Mutating a nanobody against an actinomycete acyl carrier protein

A serine at the start of a helix, where acyl carrier proteins normally carry their phosphopantetheine arm, marks the site on this target, an acyl carrier protein from Actinomycetes. Nothing here rests on measured binding: every structure and outcome is a prediction.

Target: MANEKPSEAEILAGLAEIVEEVAGVEADEVTADKSFVDDLDIDSLSMVEIAVQAEDRFEVKIPDNELANLKTVGDAVSYVSKNA

Starting nanobody: QVQLVESGGSLVQPGGSLRLSCAASGRTLGILDMGWFRQAPGKEREFVAAIRWSDGKTNYADSAKGRFTLSRDNTKNTVYLQMNSLKPDDTAVYYCAAAQEVYEYGRPTLKFYWGQGTQVTVSS

A model of the two together, with the target as the first chain:
């Protein structure tokens, strides 16, 4: 049986855990309105690893060209929600 | 276009040290970050370390913290990975990576580049 689509709240929570693990940002600071680079101070290469872990956790594909368009946490939640 | 060339991979004994280099050449304007990933045989590529070009801020994977130090030479568009206290688990091909911001029709586009890799083997 295929997994049910995760809710946006579940996606946000999972992304927050991944961001904390990869970049050391407290999970409760990772909210939809935050920019990965400007607000959370995450470098672009760390975003590659965050994407890899998100792909595995949510069973989605995030090619490099799509990753470049995901500026805020909310952008990433939306993308995962639409593509999961 | 950015070309990345790694060097310094070698065979070393456990507990040893090694320094990897990566030089960026070509159209290097707009490089935001440079860093290292690695891939052991039969395993997925994993992040090792990155340095932000604007201010030198570094981020390390847990497996690298305390043992590896990433540094840069801005005048040569080069990053260095100093690897100390090497373990057999560090055996992998180490890939240099870079992220670059390029403007197309006034719009920023983010590009990623990868080197061909340098082999590090930690064995008795």
């Amino acid at each position: 049986m295929a997994n049910e689509k995760p809710s946006e709240a579940e996606i946000l929570a999972g992304l927050a855990e991944i961001v904390e693990e990869v970049a050391g940002v407290e999970a409760d600071e990772v909210t939809a309105d935050k920019s990965f680079v400007d607000d959370l101070d995450i470098d672009s290469l760390s975003m590659v690893e965050i994407a890899v872990q998100a792909e595995d956790r949510f069973e989605v594909k995030i090619p490099d060209n799509e990753l470049a368009n995901l500026k805020t946490v909310g952008d990433a939640v939306s993308y995962v929600s639409k593509n999961a | 276009q950015v070309q990345l060339v790694e060097s310094g991979g070698s065979l070393v004994q456990p507990g040893g040290s090694l320094r990897l280099s990566c030089a960026a050449s070509g159209r290097t304007l707009g490089i935001l970050d440079m860093g290292w990933f690695r891939q052991a045989p039969g395993k997925e590529r994993e992040f090792v370390a990155a340095i932000r070009w604007s201010d030198g801020k570094t981020n390390y994977a847990d497996s690298a913290k305390g043992r590896f130090t990433l540094s840069r030479d801005n005048t040569k568009n080069t990053v260095y990975l100093q690897m100390n206290s090497l373990k057999p688990d560090d055996t992998a091909v180490y890939y240099c990576a870079a992220a670059q911001e390029v403007y197309e029709y006034g719009r920023p586009t983010l590009k990623f580049y990868w080197g061909q890799g340098t082999q590090v083997t930690v064995s008795s």

Residues are numbered sequentially along each chain, without an antibody numbering scheme. The serine is the target's S44, between acidic loop residues D41 and D43 and hydrophobic helix residues L45 and V48. All mutations are in the binder, and each variant is built on, and compared with, the best design so far.

1. Is the A97G/A99V variant predicted to be the better binder? No, it is predicted worse. Both CDR3 alanines rest against the target's L45, and the variant cannot be docked with confidence. Glycine removes a methyl group while valine adds bulk, so either could spoil the fit around that leucine.

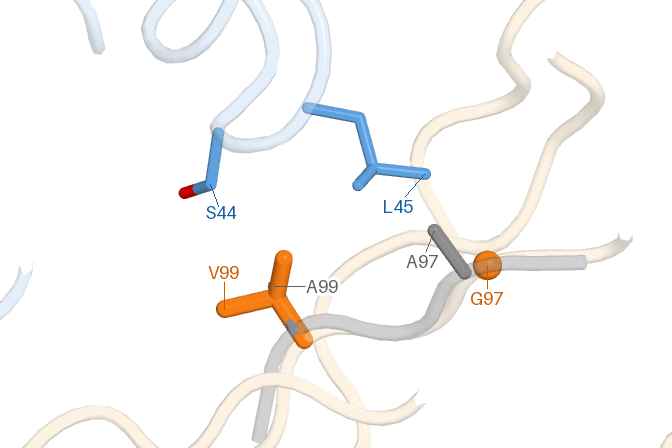
A99V and A97G beside target S44 and L45, with old side chains gray, new ones orange and target residues blue. Throughout, dashed lines are the polar contacts of just the one model drawn; some don't hold up in repeat predictions, and the text doesn't count them.

2. Is my colleague right to expect A97Q/F112Y to bind more poorly? Yes, it is predicted far worse, with no reliable placement. A97 touches target L45, and F112 of CDR3 covers target L45, V48 and D64. Both replacements bring larger, more polar groups to a mostly greasy patch, which plausibly has little room for them.

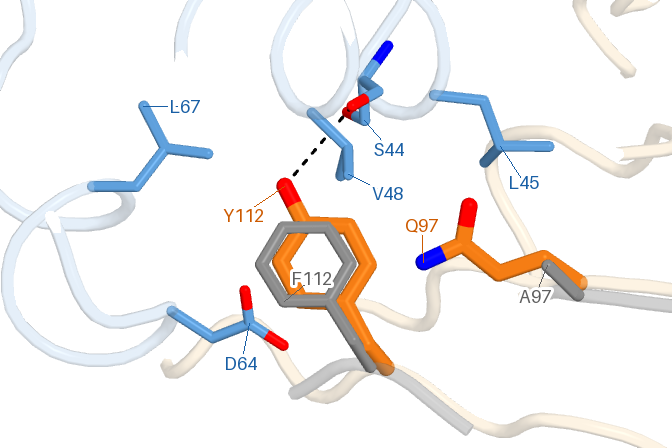
F112Y and A97Q with target S44, L45, V48, D64 and L67.

3. Suppose D33N/G35A were present: would the binder be poorer? Yes, by prediction, and its position becomes uncertain. In CDR1, D33 hydrogen-bonds to the side chain and backbone of target S44, despite the nearby negative charge of target D43. Asparagine removes that repulsion but may accept hydrogen bonds less well. Alternatively, alanine may crowd target L45, which G35 only grazes.

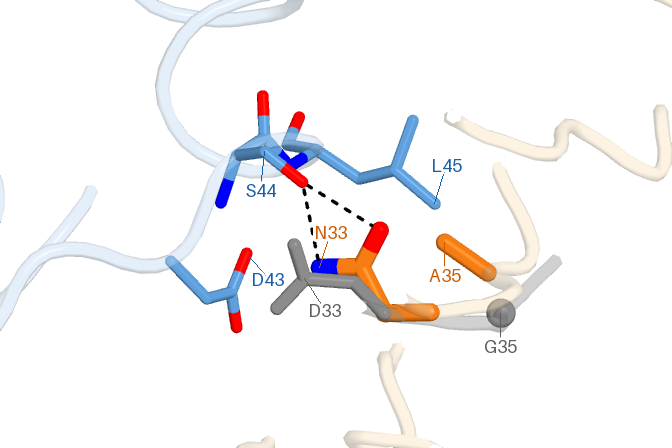
D33N and G35A with target D43, S44 and L45.

4. Is the L32I variant predicted to be the better binder? Yes, and it becomes the best design so far. This CDR1 residue only brushes target S44, whether leucine or isoleucine. The contacts do not explain the gain, though a β-branched side chain might steady the loop beside D33.

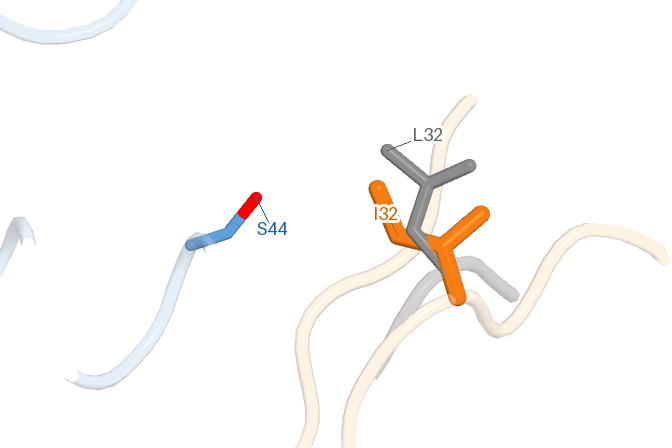
L32I with target S44.

5. Does D55T/Y103L bind more poorly, as my colleague thinks? No, it is predicted to bind more strongly, and both mutations are kept. Neither position, in CDR2 and CDR3 respectively, holds a lasting target contact before or after. Elsewhere, binder F37 gains contact with target L45, and binder R52 leans on target D43 while losing its salt bridge to target D41. Shedding a negative charge may suit this acidic target, but neither mutation can be credited alone.

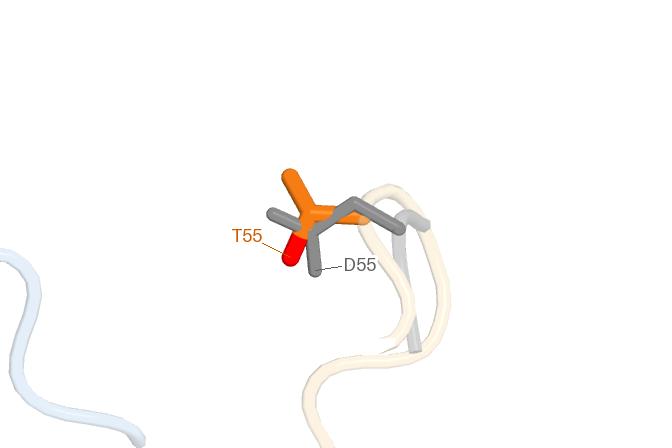
D55T, with no target residue close enough to draw.

6. Suppose W53L/S54R/Y105G/K111A were present: would the binder be poorer? No, it is predicted better, and all four are carried forward. These CDR2 and CDR3 positions have no persistent target contact in either form. However, R52 regains its salt bridge to target D41, and D33 no longer sits close to the like charge of target D43 or against target L45. The benefit may therefore come indirectly, through loop shape.

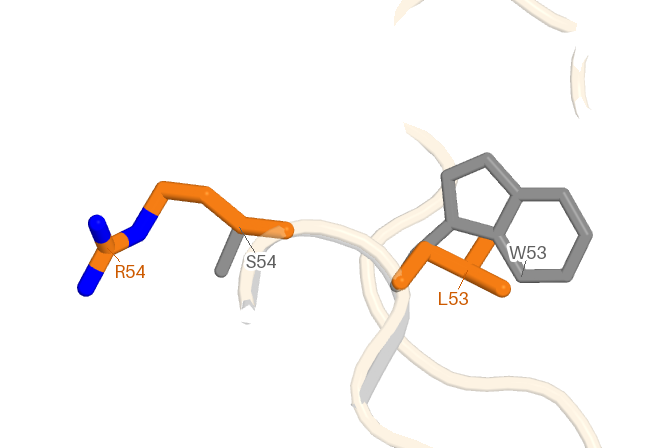
W53L and S54R, with no target residue near enough to show.

7. Is the K57S/F112N variant predicted to be the better binder? No, it is predicted far worse, and no trustworthy complex emerges. K57 of CDR2 forms a salt bridge and a backbone hydrogen bond with target D41, while F112 now spans target S44, L45, V48 and D64. Serine lacks the charge and reach, and asparagine lacks the broad nonpolar face, so two anchors are probably lost together.

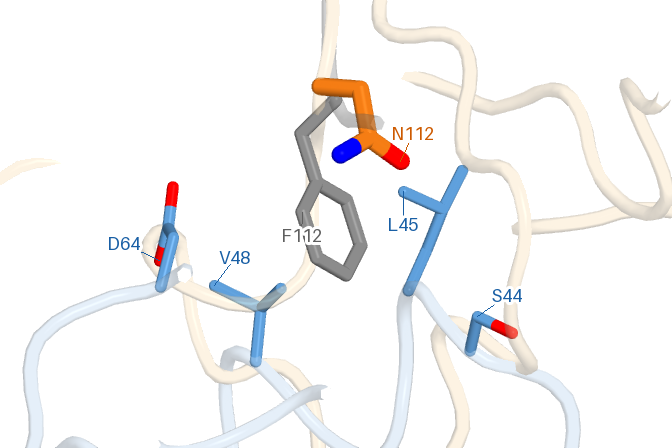
F112N, laid onto the earlier design's pose, with target S44, L45, V48 and D64.

8. Is my colleague right to expect R107Q to bind more poorly? No, predicted binding is comparable, and the mutation is not kept. R107 in CDR3 only skims target N69, and glutamine makes no regular contact. That peripheral touch seems to contribute little.

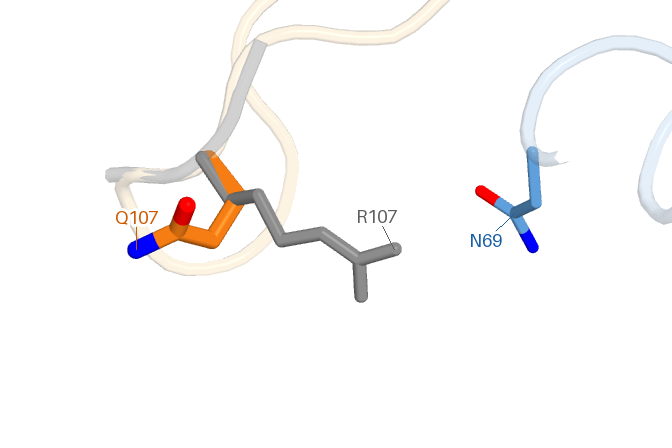
R107Q with target N69.

9. Suppose K57R/N59Y/A97P/T109V were present: would the binder be poorer? Yes, it is predicted much poorer, with no dependable docking. Arginine preserves the charge K57 offers target D41 but changes its geometry. Tyrosine may be too large to reproduce the hydrogen bonds from N59 in CDR2 to target S46 and the target's V22 backbone. Proline could distort the strand beside target L45, whereas T109 only grazes target A68 and N69. The blame cannot be divided.

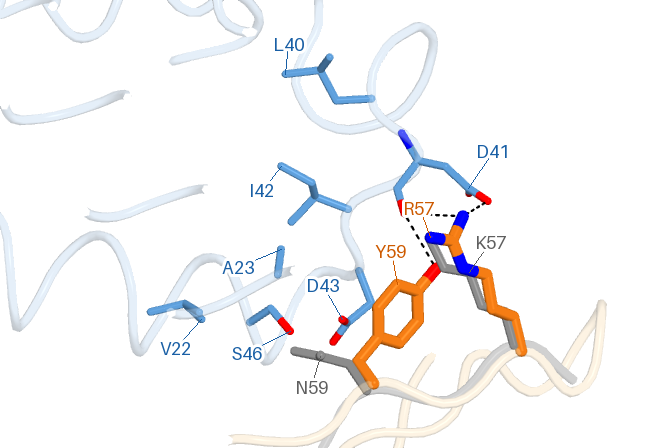
N59Y and K57R with target V22, A23, L40, D41, I42, D43 and S46.

10. Is the D33E/M34I/N59A/L110G variant predicted to be the better binder? No, it is predicted far worse and finds no convincing position. M34 has only a faint contact with target L45, as L110 does with target S44 and A68. The likelier causes are polar: glutamate may overshoot the hydrogen bonds D33 makes to target S44, and alanine cannot supply those of the N59 side chain.

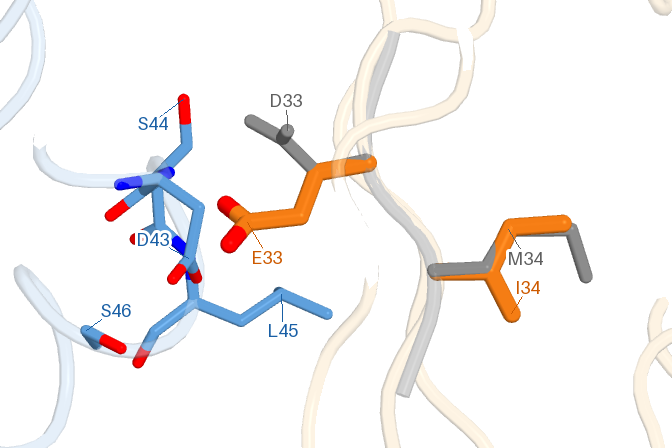
D33E and M34I, overlaid on the earlier design's pose, with target D43, S44, L45 and S46.

11. Does D33E/G35T/A98I/R107D bind more poorly, as my colleague thinks? Yes, far more poorly by prediction, with its placement unresolved. Besides lengthening the partner of target S44, it enlarges G35 and A98, both on the fringe of target L45. It also turns R107, near target N69, negative against an acidic protein. Any of these could contribute.

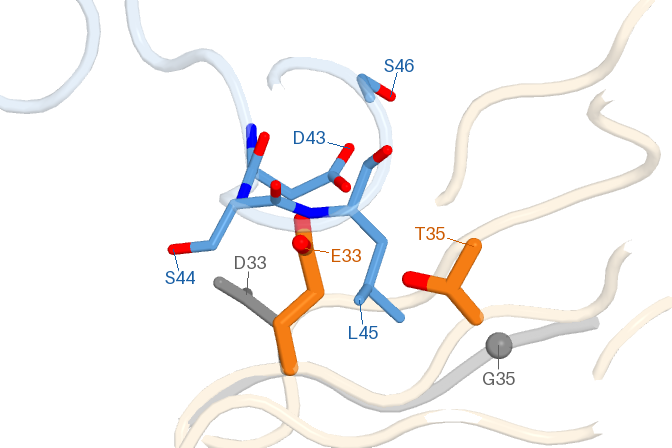
D33E and G35T, laid onto the earlier design's pose, with target D43, S44, L45 and S46.

12. Suppose D33K/R52H were present: would the binder be poorer? Yes, it is predicted far poorer, and the binding mode is unclear. Lysine might seem suited to target D43, but it cannot accept hydrogen bonds from target S44 as aspartate can. Histidine, shorter and mostly neutral, probably cannot replace the R52 salt bridge to target D41.

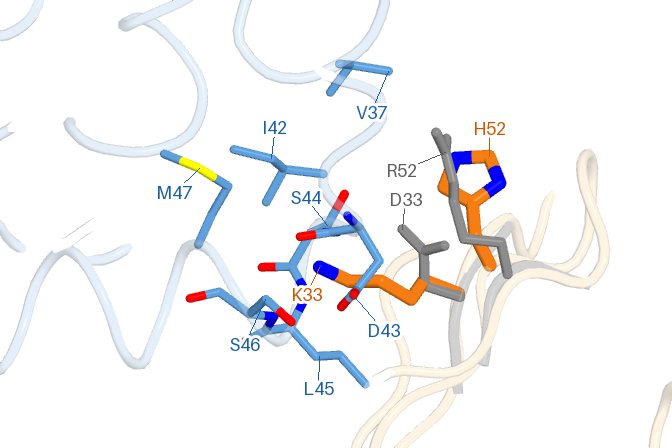
R52H and D33K, overlaid on the earlier design's pose, with target V37, I42, D43, S44, L45, S46 and M47.

13. Is the A50T variant predicted to be the better binder? No, it is predicted worse. In CDR2, threonine keeps alanine's contact with target L45 and adds hydrogen bonds to target D43 and S46. Yet binder F47 loses target L45, and D33 loses its close fit against target S44 and again nears the charge of target D43. Although D33 and A99 gain contact with target L45, the rearrangement apparently costs more than the new bonds return.

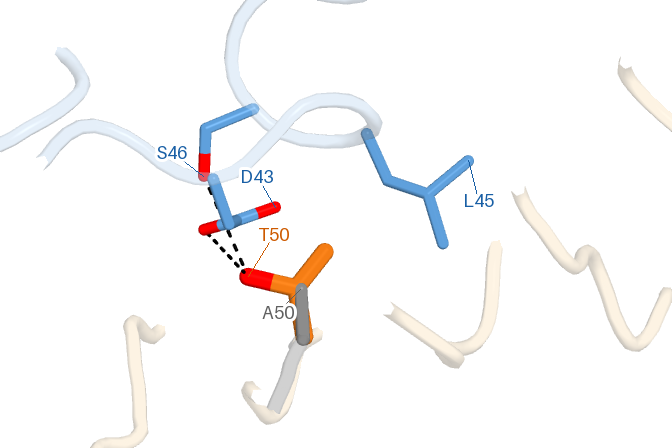
A50T with target D43, L45 and S46.

14. Is my colleague right to expect A99V to bind more poorly? Yes, that is the prediction. A99 now only brushes target S44 and L45, and valine presses against both. In exchange, F112 loses contact with those two residues and D33 loses its snug fit on target S44. The added bulk seems to displace more useful neighbors.

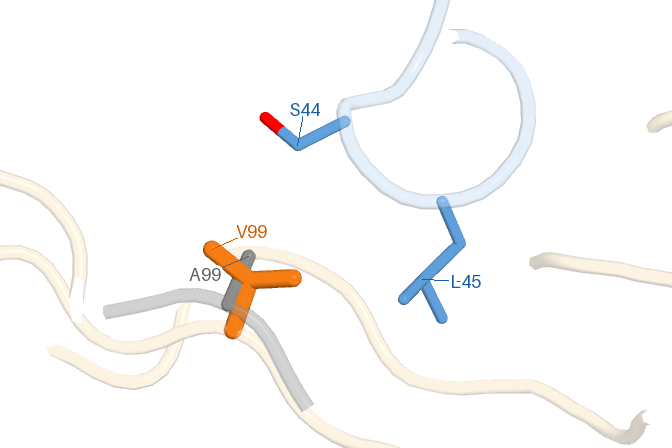
A99V with target S44 and L45.

15. Suppose A98I/L110T were present: would the binder be poorer? Yes, it is predicted poorer. Isoleucine at 98 skims target L45 just as alanine does, and threonine at 110 keeps a light touch on target S44 but loses one on target A68. Such small contact changes hardly explain the result, so altered CDR3 shape may be responsible.

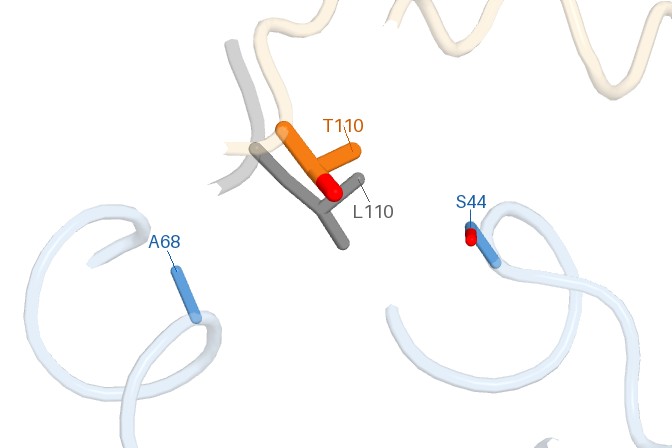
L110T with target S44 and A68.

16. Is the M34Y/F112I variant predicted to be the better binder? No, it is predicted far worse. Isoleucine at 112 still meets target L45 and V48 but misses target S44 and D64, while position 34 stays marginal to target L45. Binder A50 also loses that leucine, although D33 gains it and L110 settles against target S44. Hydrophobicity alone may not replace the phenyl ring's reach, though the bulky Y34 could share the blame.

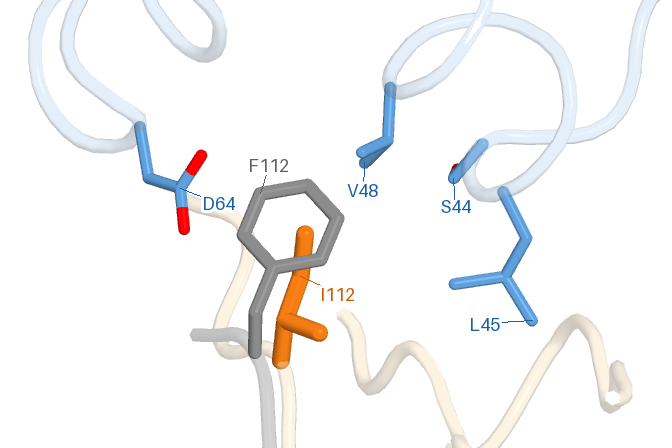
F112I with target S44, L45, V48 and D64.

17. Does D33G/R107Y bind more poorly, as my colleague thinks? Yes, it is predicted far worse, and no credible complex forms in the model. Glycine removes the carboxylate that engages target S44. Since R107 only grazes target N69 and tolerates glutamine, losing D33 is the likelier cause, although tyrosine's effect is not isolated.

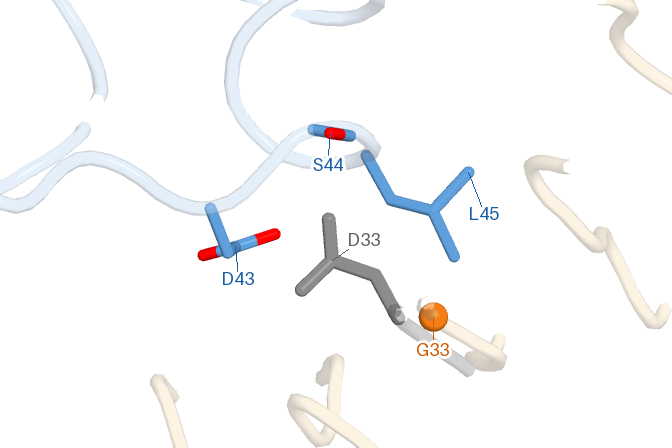
D33G with target D43, S44 and L45.

Which design is best overall? Variant 6, which carries L32I/W53L/S54R/D55T/Y103L/Y105G/K111A. It is predicted to bind far better than the start, with moderate confidence in the modelled interface.

Final nanobody: QVQLVESGGSLVQPGGSLRLSCAASGRTLGIIDMGWFRQAPGKEREFVAAIRLRTGKTNYADSAKGRFTLSRDNTKNTVYLQMNSLKPDDTAVYYCAAAQEVLEGGRPTLAFYWGQGTQVTVSS

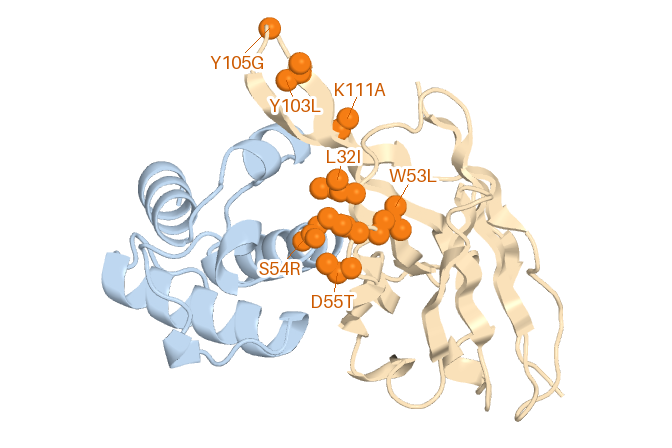
The final complex, with the target pale blue, the binder pale orange and side chains that differ from the start as orange spheres.

What does this target want from a binder? The predictions favor a close nonpolar cradle for target L45 and V48, built from the binder's aromatic F37, F47, F112 and W114 and small A50 and A97. Around it they favor a short hydrogen-bond acceptor, D33, for target S44, long positive R52 and K57 for target D41, and the amide of N59 for target S46 and the V22 backbone. Support for these polar residues and for A97 and F112 comes from contacts and combined mutations, and the framework aromatics go untested.

The predictions disfavor extra bulk at binder positions 50 and 99, even when it adds contacts, and every variant that replaces D33 or F112 fares worse. The predicted gains all come from loop positions with little or no target contact, leaving the central binding residues intact.